# A minibinder against an HPF/RaiA family protein

## The target and its site

The target was a ribosome-associated protein of the HPF/RaiA family from a Saprospiraceae bacterium, possibly a single domain of the full protein.

Target sequence: MMTVSIQSVHFDADQKLLNYIESKVQSLSRLLKGHKIHARIVLRLEKVSRIQDKIVEIIVDLPKKTCIAKSINKSFDKALAEALGSLKMQARKHMDKLQNE

The site lay mostly on beta strands, where the target's hydrophobic V48, I51, I55 and I72 sat among charged residues such as R44, E46, D53 and K70. It also included the loop residues S49 and R50 and, on a helix, E82.

The starting binder, a chain of 79 residues, was: NEEEEEIEELLEKFGKKQLEGPPKSEREFNRMAILAVRMARALGKPVRPIGGANREELLKWFKELYPEFKKFMKKKKKQ

Structure prediction before any mutation:
């Protein structure tokens, strides 16, 4: 079972965005092999100049390891895709390691 | 191009301070990370994972990119 919490910092994320993020993050559940896992998603907007960067951070507590992926892009879609891809690689590697111990 | 010029403006504003040492706060970390990611993309380099990276690793990556980006921009402006 996987639960998801989403926090937006410095802005109010609309429900359409929240639903999209939850849907995409649920793809992690296939890697978790029935373990009870919570995924925490942190959304930030950072305006350093004229461009507003979108930051997505995904934090998942696995057995014996917390996996963190953070990505920055000009849209939440792209930042989420990059962060999720990185997190999936980390989680797969760690779950494979646990299976061999 | 316009994104590259914006990176230069950001570097002028924050880059010198960023080179003095590791970021001291989450906000400074995120700003240094944004600059590093933007520079890497402008240079056509792979973007390194920043999730879980400690502040020293981010500073090291930033210091690798910064002089290369400055050289890249000087080369473009000669045209």
């Amino acid at each position: 079972m996987m639960t998801v919490s989403i926090q937006s910092v410095h802005f109010d994320a609309d429900q359409k965005l929240l639903n999209y993020i939850e849907s995409k993050v649920q793809s992690l559940s296939r890697l978790l092999k029935g373990h009870k896992i919570h995924a925490r998603i942190v959304l930030r907007l950072e305006k350093v100049s004229r461009i507003q960067d979108k930051i997505v951070e995904i934090i998942v507590d696995l057995p014996k390891k917390t996996c963190i992926a953070k990505s920055i892009n000009k849209s939440f879609d792209k930042a989420l895709a990059e962060a999720l891809g990185s997190l999936k690689m980390q989680a797969r590697k760690h779950m494979d390691k646990l299976q061999n111990e | 191009n316009e994104e590259e010029e914006e990176i230069e403006e950001l570097l002028e504003k924050f880059g010198k301070k960023q080179l003095e040492g590791p970021p001291k706060s989450e906000r400074e970390f995120n700003r240094m990370a944004i600059l590093a990611v933007r520079m890497a993309r402008a240079l056509g380099k792979p973007v390194r994972p920043i999730g879980g990276a400690n502040r020293e690793e981010l500073l090291k990556w930033f210091k690798e990119l910064y002089p290369e980006f400055k050289k890249f921009m000087k080369k473009k402006k000669k045209q």

Its helix 1 lay along the target's V48 to I51, while helix 2 and the following loop faced the strands. All structures and binding effects described here are a model's predictions, and none was measured. Each variant was made from the running best and replaced it only if predicted to bind better.

## Around the target's V48

The first variant, F14E + R48M, raised predicted binding greatly. The binder's F14, in helix 1, had rested on the target's V48, which E14 only grazed. The binder's loop position 48 made no lasting contact as either arginine or methionine. Elsewhere, the binder's L10 gained packing against the target's I51, and N30 and R31 against its E46. Shedding a bulky ring may have let the helices settle closer, though neither change was isolated. Both were carried forward.

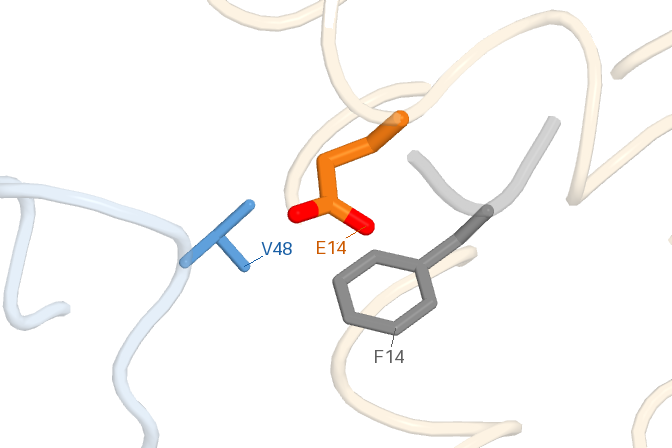
F14E beside the target's V48, with the old side chain gray, the new one orange and target residues blue. In every panel, a dashed line is a polar contact in that particular model; only those that persist from model to model count as bonds in the text.

With E3R + L35M added, binding was expected to be better. In helix 1, E3 had formed a salt bridge with the target's K74, whereas R3 merely brushed its I51. In helix 2, M35 packed against the target's V48, as L35 had. Helix 1 rearranged its contacts: E6 took over from E9 the bridge to the target's R50, I7 replaced E6 against I51, and L10 moved from V48 to R50. This fit may have outweighed the lost bridge. The variant, in which E14 hydrogen-bonded to the target's S49, became the running best.

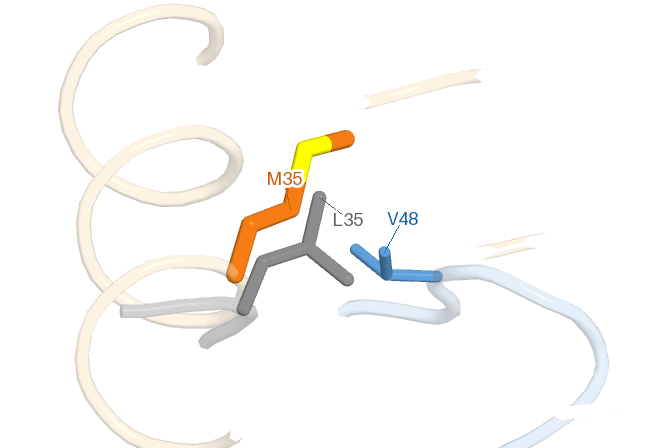
L35M beside the target's V48.

## The binder's loop and the rim of the interface

The R3E + G51A pair seemed to hurt predicted binding. E3 restored the bridge to the target's K74, and A51, in the binder's loop, pressed on the target's I68, A69 and K70, which glycine had scarcely reached. However, the binder's E6 and L10 lost the target's R50, and I7 lost I51. The new contacts apparently did not repay these losses, and the pair was dropped.

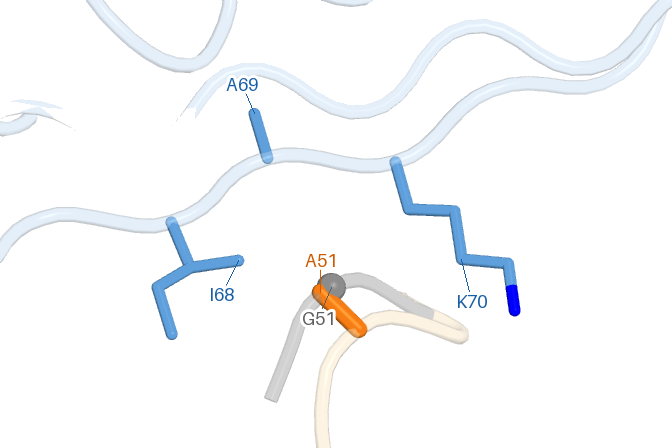
G51A with the target's I68, A69 and K70.

For F29Y + R41K, both in helix 2, the computed verdict was much weaker binding. Position 29 only skimmed the target's K70 with either ring. K41 kept the salt bridge to the target's E82 but lost arginine's hydrogen bond to the backbone of I72, and the binder's E14 lost its bonds to S49. Arginine's broad guanidinium group can serve two partners more readily than lysine's amine, a plausible part of the explanation.

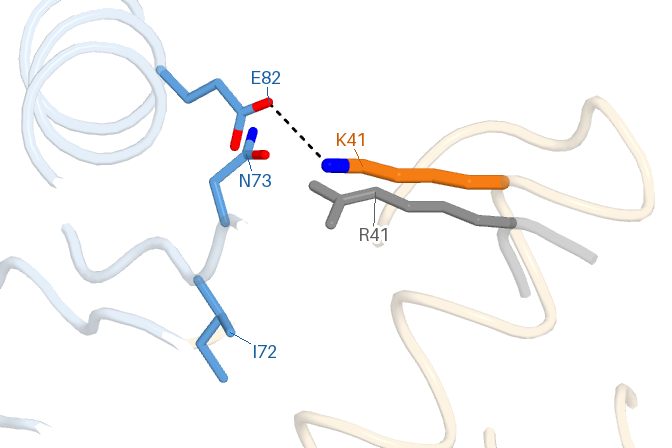
R41K with the target's I72, N73 and E82.

Under R3E + F29A, predicted binding went down sharply. E3 again bridged to the target's K74, while A29 gave up phenylalanine's faint contact with K70. The binder's L10 slipped from the target's S49 and R50 to V48, and E14 lost its bond to the S49 backbone. F29 might have supported the binder's own fold, since its target contact was too slight to explain much.

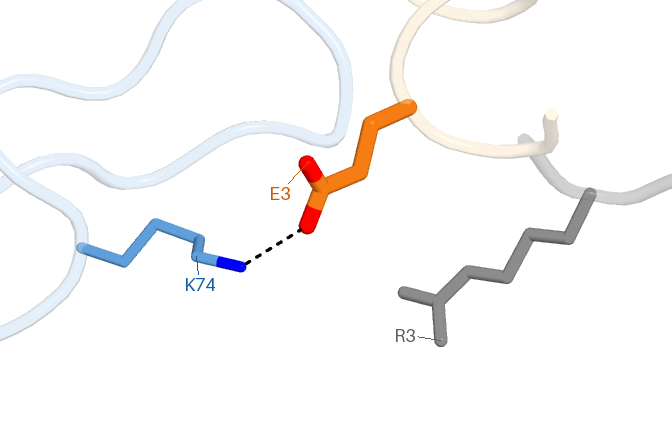
R3E near the target's K74, with the old binder laid onto the new pose.

If N1S + G51A was introduced, the model expected poorer binding. At the binder's N-terminus, S1 came lightly against the target's K74, where asparagine had held no contact. A51 again packed on the target's I68 to K70, but the binder's I7 left I51, L10 left S49 and R50, and R3 approached the like-charged K74. Once more, tighter loop packing came with a poorer seat for helix 1.

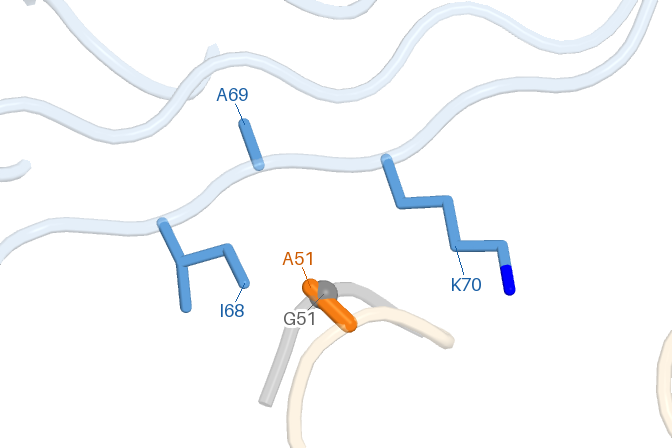
G51A alongside the target's I68, A69 and K70.

The G51A + K78S combination appeared to do great harm to predicted binding. The model could not place this variant reliably, so its contacts were unknown. The binder's K78, in helix 3, had had no stable partner on the target, and G51 had lain lightly against I68 to K70. Glycine permits backbone angles that alanine disfavors, which may have mattered, but the contacts offered no explanation.

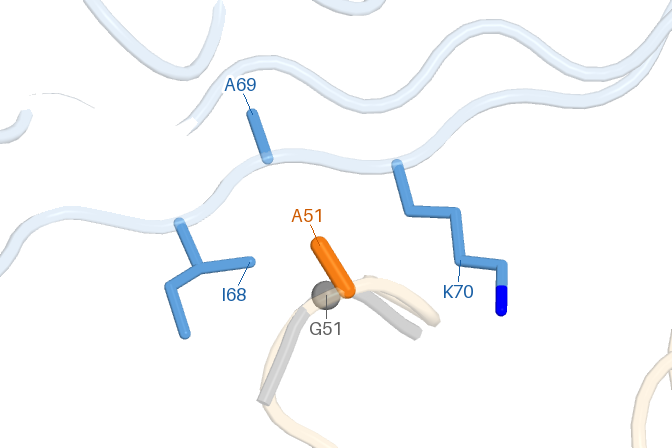
G51A near the target's I68, A69 and K70, with the variant laid onto the earlier design's pose.

The verdict on M35L + G51A was a large predicted loss. The binder shifted its pose: L35 lost methionine's contact with the target's V48, A51 landed on the target's V42, and helix 1 gave up contacts with R50 and I51. Leucine had reached V48 in earlier designs, so its shape alone was unlikely to account for the shift.

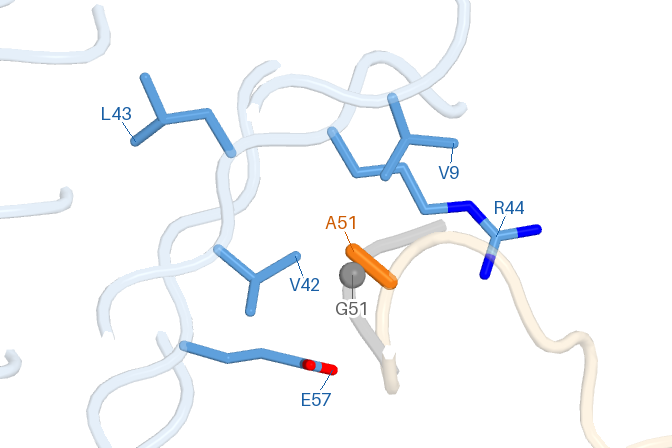
G51A with the target's V9, V42, L43, R44 and E57, the old binder laid onto the new pose.

With K17E + G51A, computed binding fell steeply. Position 17, in helix 1, had no regular contact with the target in either form. A51 packed against the target's I68 to K70, while the binder's I7, L10 and E14 lost contacts with I51, R50 and the S49 backbone, respectively. Every variant containing A51 had fared worse, suggesting that the loop needed glycine, although alanine was never tried alone.

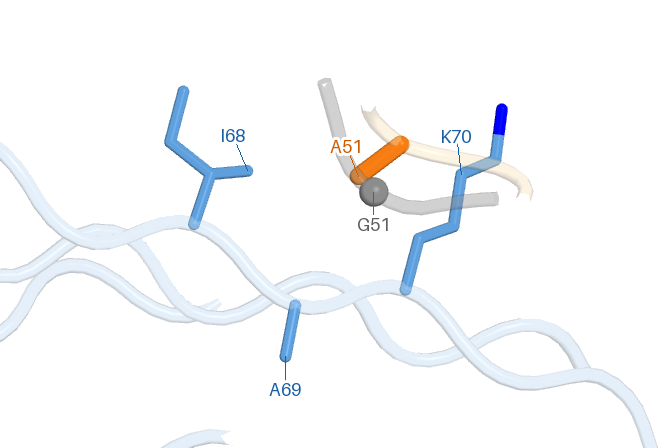
G51A facing the target's I68, A69 and K70.

## Helix 2 against the strands

Once L11R + I34V was made, binding was predicted to be far poorer. No dependable pose emerged. The binder's I34 had sat centrally against the target's E46, V48, D53 and I72, and L11, in helix 1, had just reached S49. Valine, one carbon shorter, may have underfilled the center, or the charged R11 may have disturbed packing between the helices.

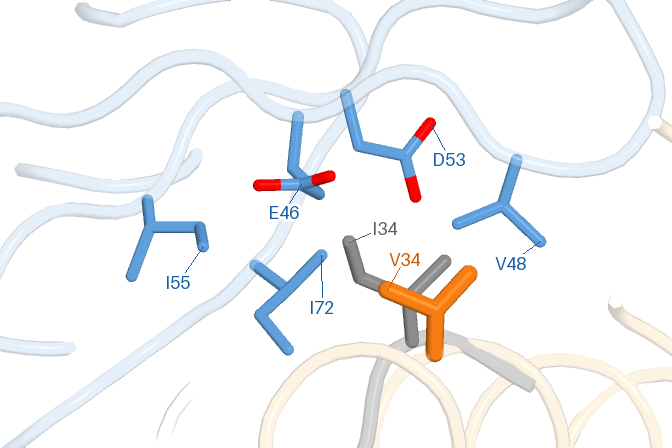
I34V with the target's E46, V48, D53, I55 and I72, the variant laid onto the earlier design's pose.

The A33K + R38A changes seemed to damage predicted binding severely, leaving the binder's position uncertain. Its R38 had formed a salt bridge with the target's D53 and had both packed against V48 and I51 and hydrogen-bonded to their backbones. Alanine can make none of those polar bonds. A long lysine might also have crowded the spot where A33 had grazed the target's I72.

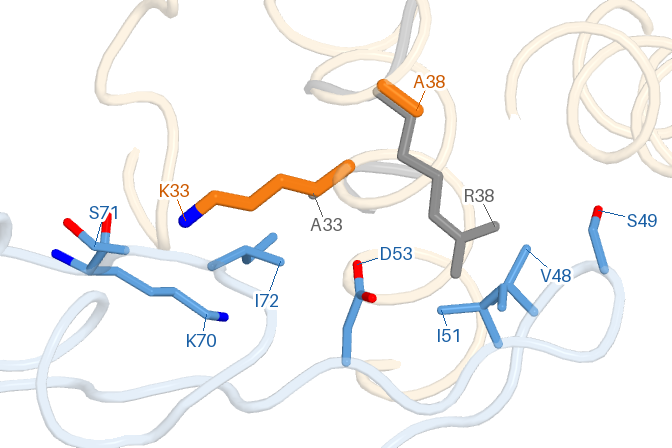
R38A and A33K with the target's V48, S49, I51, D53, K70, S71 and I72, the variant laid onto the earlier design's pose.

For E6P + R41Y, the modelled verdict was far worse binding, with no trustworthy pose. The binder's E6 had paired with the target's R50, and R41 with E82 and the I72 backbone. Neither replacement carries the charge needed for a salt bridge, and proline could also have distorted helix 1.

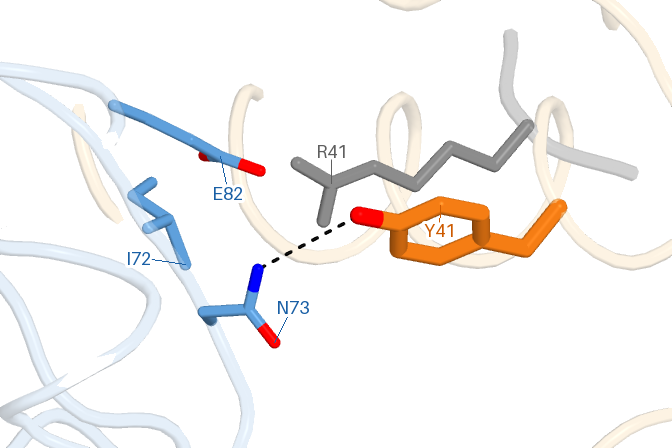
R41Y with the target's I72, N73 and E82.

With A33I + I50Q, predicted binding dropped heavily, and the model found no convincing placement. The binder's loop residue I50 had lain against the target's K70 and I72, with A33 also at the edge of I72. Polar glutamine probably suited this nonpolar patch poorly, and isoleucine, like lysine before it, may have been too large for position 33.

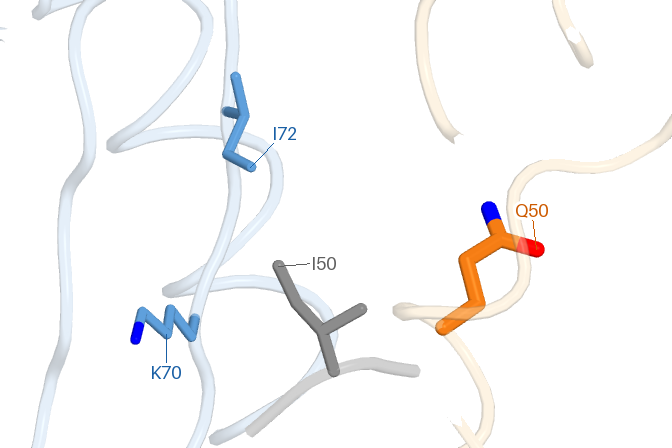
I50Q with the target's K70 and I72, the variant laid onto the earlier design's pose.

## The target's E46 to I51 segment

If I7L + E14H was applied to helix 1, binding was expected to be much poorer. L7 lost isoleucine's contact with the target's I51, and H14 kept none of glutamate's packing or hydrogen bonds at S49. The binder's E6 bonded to S49 instead, but M35 came away from the target's V48. Histidine, though polar, apparently could not reproduce the carboxylate's bonding geometry.

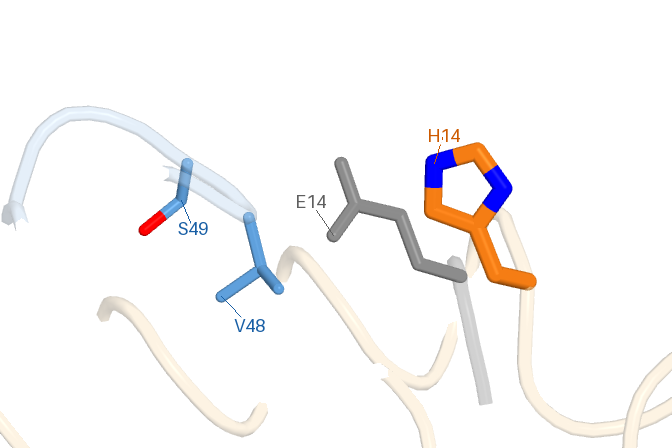
E14H with the target's V48 and S49.

The E14L + R27H pair appeared to weaken predicted binding greatly. L14, whose side chain cannot hydrogen-bond, lost the target's S49. In helix 2, H27 made a hydrogen bond to the target's E46 in place of arginine's salt bridge and packing. The binder's I7 and L10 also left the target's I51 and R50. Both changes removed polar anchors, so either could have been responsible.

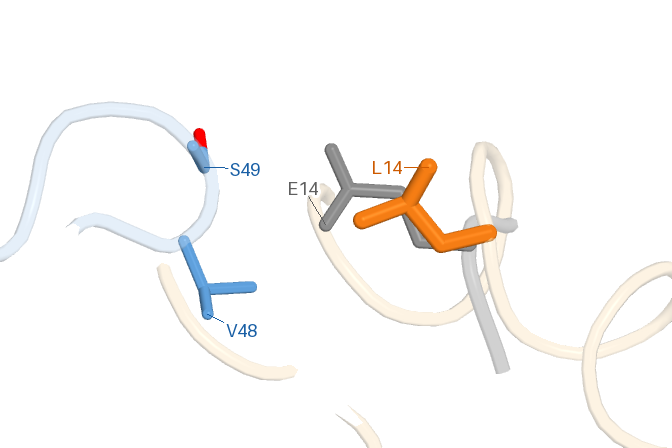
E14L with the target's V48 and S49.

The computed verdict on F29Y + I34Y was a major decline, without a reliable pose. The binder's F29 had lain at the rim by the target's K70, and I34 amid E46, V48, D53 and I72. Tyrosine was probably too bulky for that central space, although Y29 had also been part of an earlier large predicted loss.

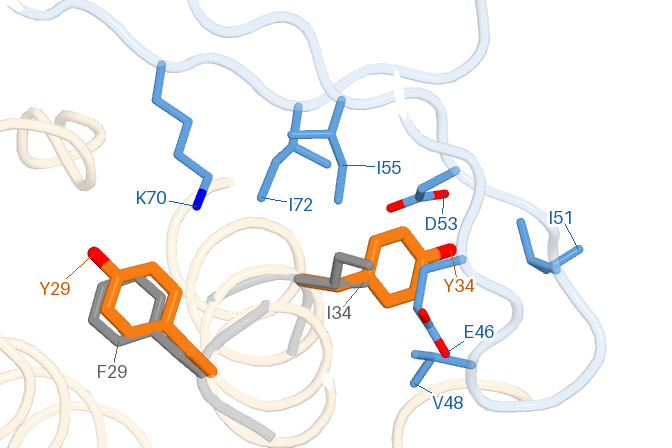
I34Y and F29Y with the target's E46, V48, I51, D53, I55, K70 and I72, the variant laid onto the earlier design's pose.

Under E14Y + R31W, predicted binding went far down, and the model could not settle on a pose. The binder's R31, in helix 2, had packed on the target's E46 and V48, formed a salt bridge with E46 and bonded to the K47 backbone. E14 had held S49. Large, neutral rings presumably fitted these polar roles poorly.

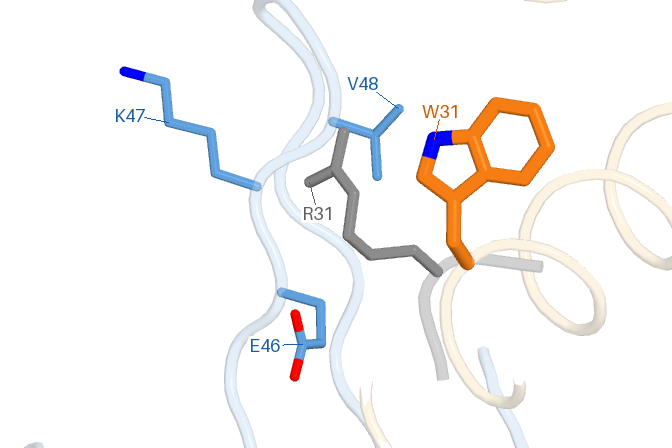
R31W with the target's E46, K47 and V48.

## What the target wants from a binder

The best design overall was the second variant, carrying E3R + F14E + L35M + R48M. It was predicted to bind far better than the start, with a confidently modelled interface.

Its sequence was: NEREEEIEELLEKEGKKQLEGPPKSEREFNRMAIMAVRMARALGKPVMPIGGANREELLKWFKELYPEFKKFMKKKKKQ

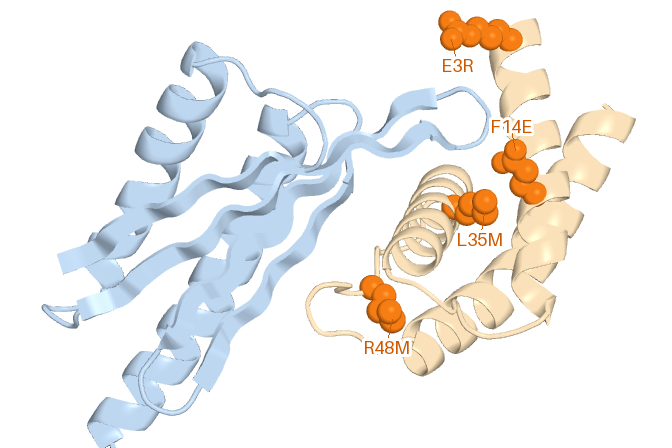
The whole final complex, with the target pale blue, the binder pale orange and side chains that differ from the start as orange spheres.

Because changes came in pairs, preferences at single positions remain inferences. The predictions favored a hydrophobic center, with the binder's I34 on the target's V48 and I72, M35 on V48, and I50 on K70 and I72. Around it they favored arginines: the binder's R27 and R31 at the target's E46, R38 at D53, and R41 at E82, with R31, R38 and R41 also bonding to the target's backbone. The binder's E26 and N30, never varied, held the target's R44 and K70.

Along helix 1, the predictions favored glutamates at 6 and 14 for the target's R50 and S49, with I7 on its I51 and L10 against S49 and R50. They argued against aromatic or hydrophobic residues at binder position 14, a smaller or much larger residue at 34, added bulk at 33 or 51, and replacing F29 or the interface arginines. Extra contacts at the rim, such as a salt bridge to the target's K74, brought no predicted gain when helix 1 lost part of its hold on S49 to I51.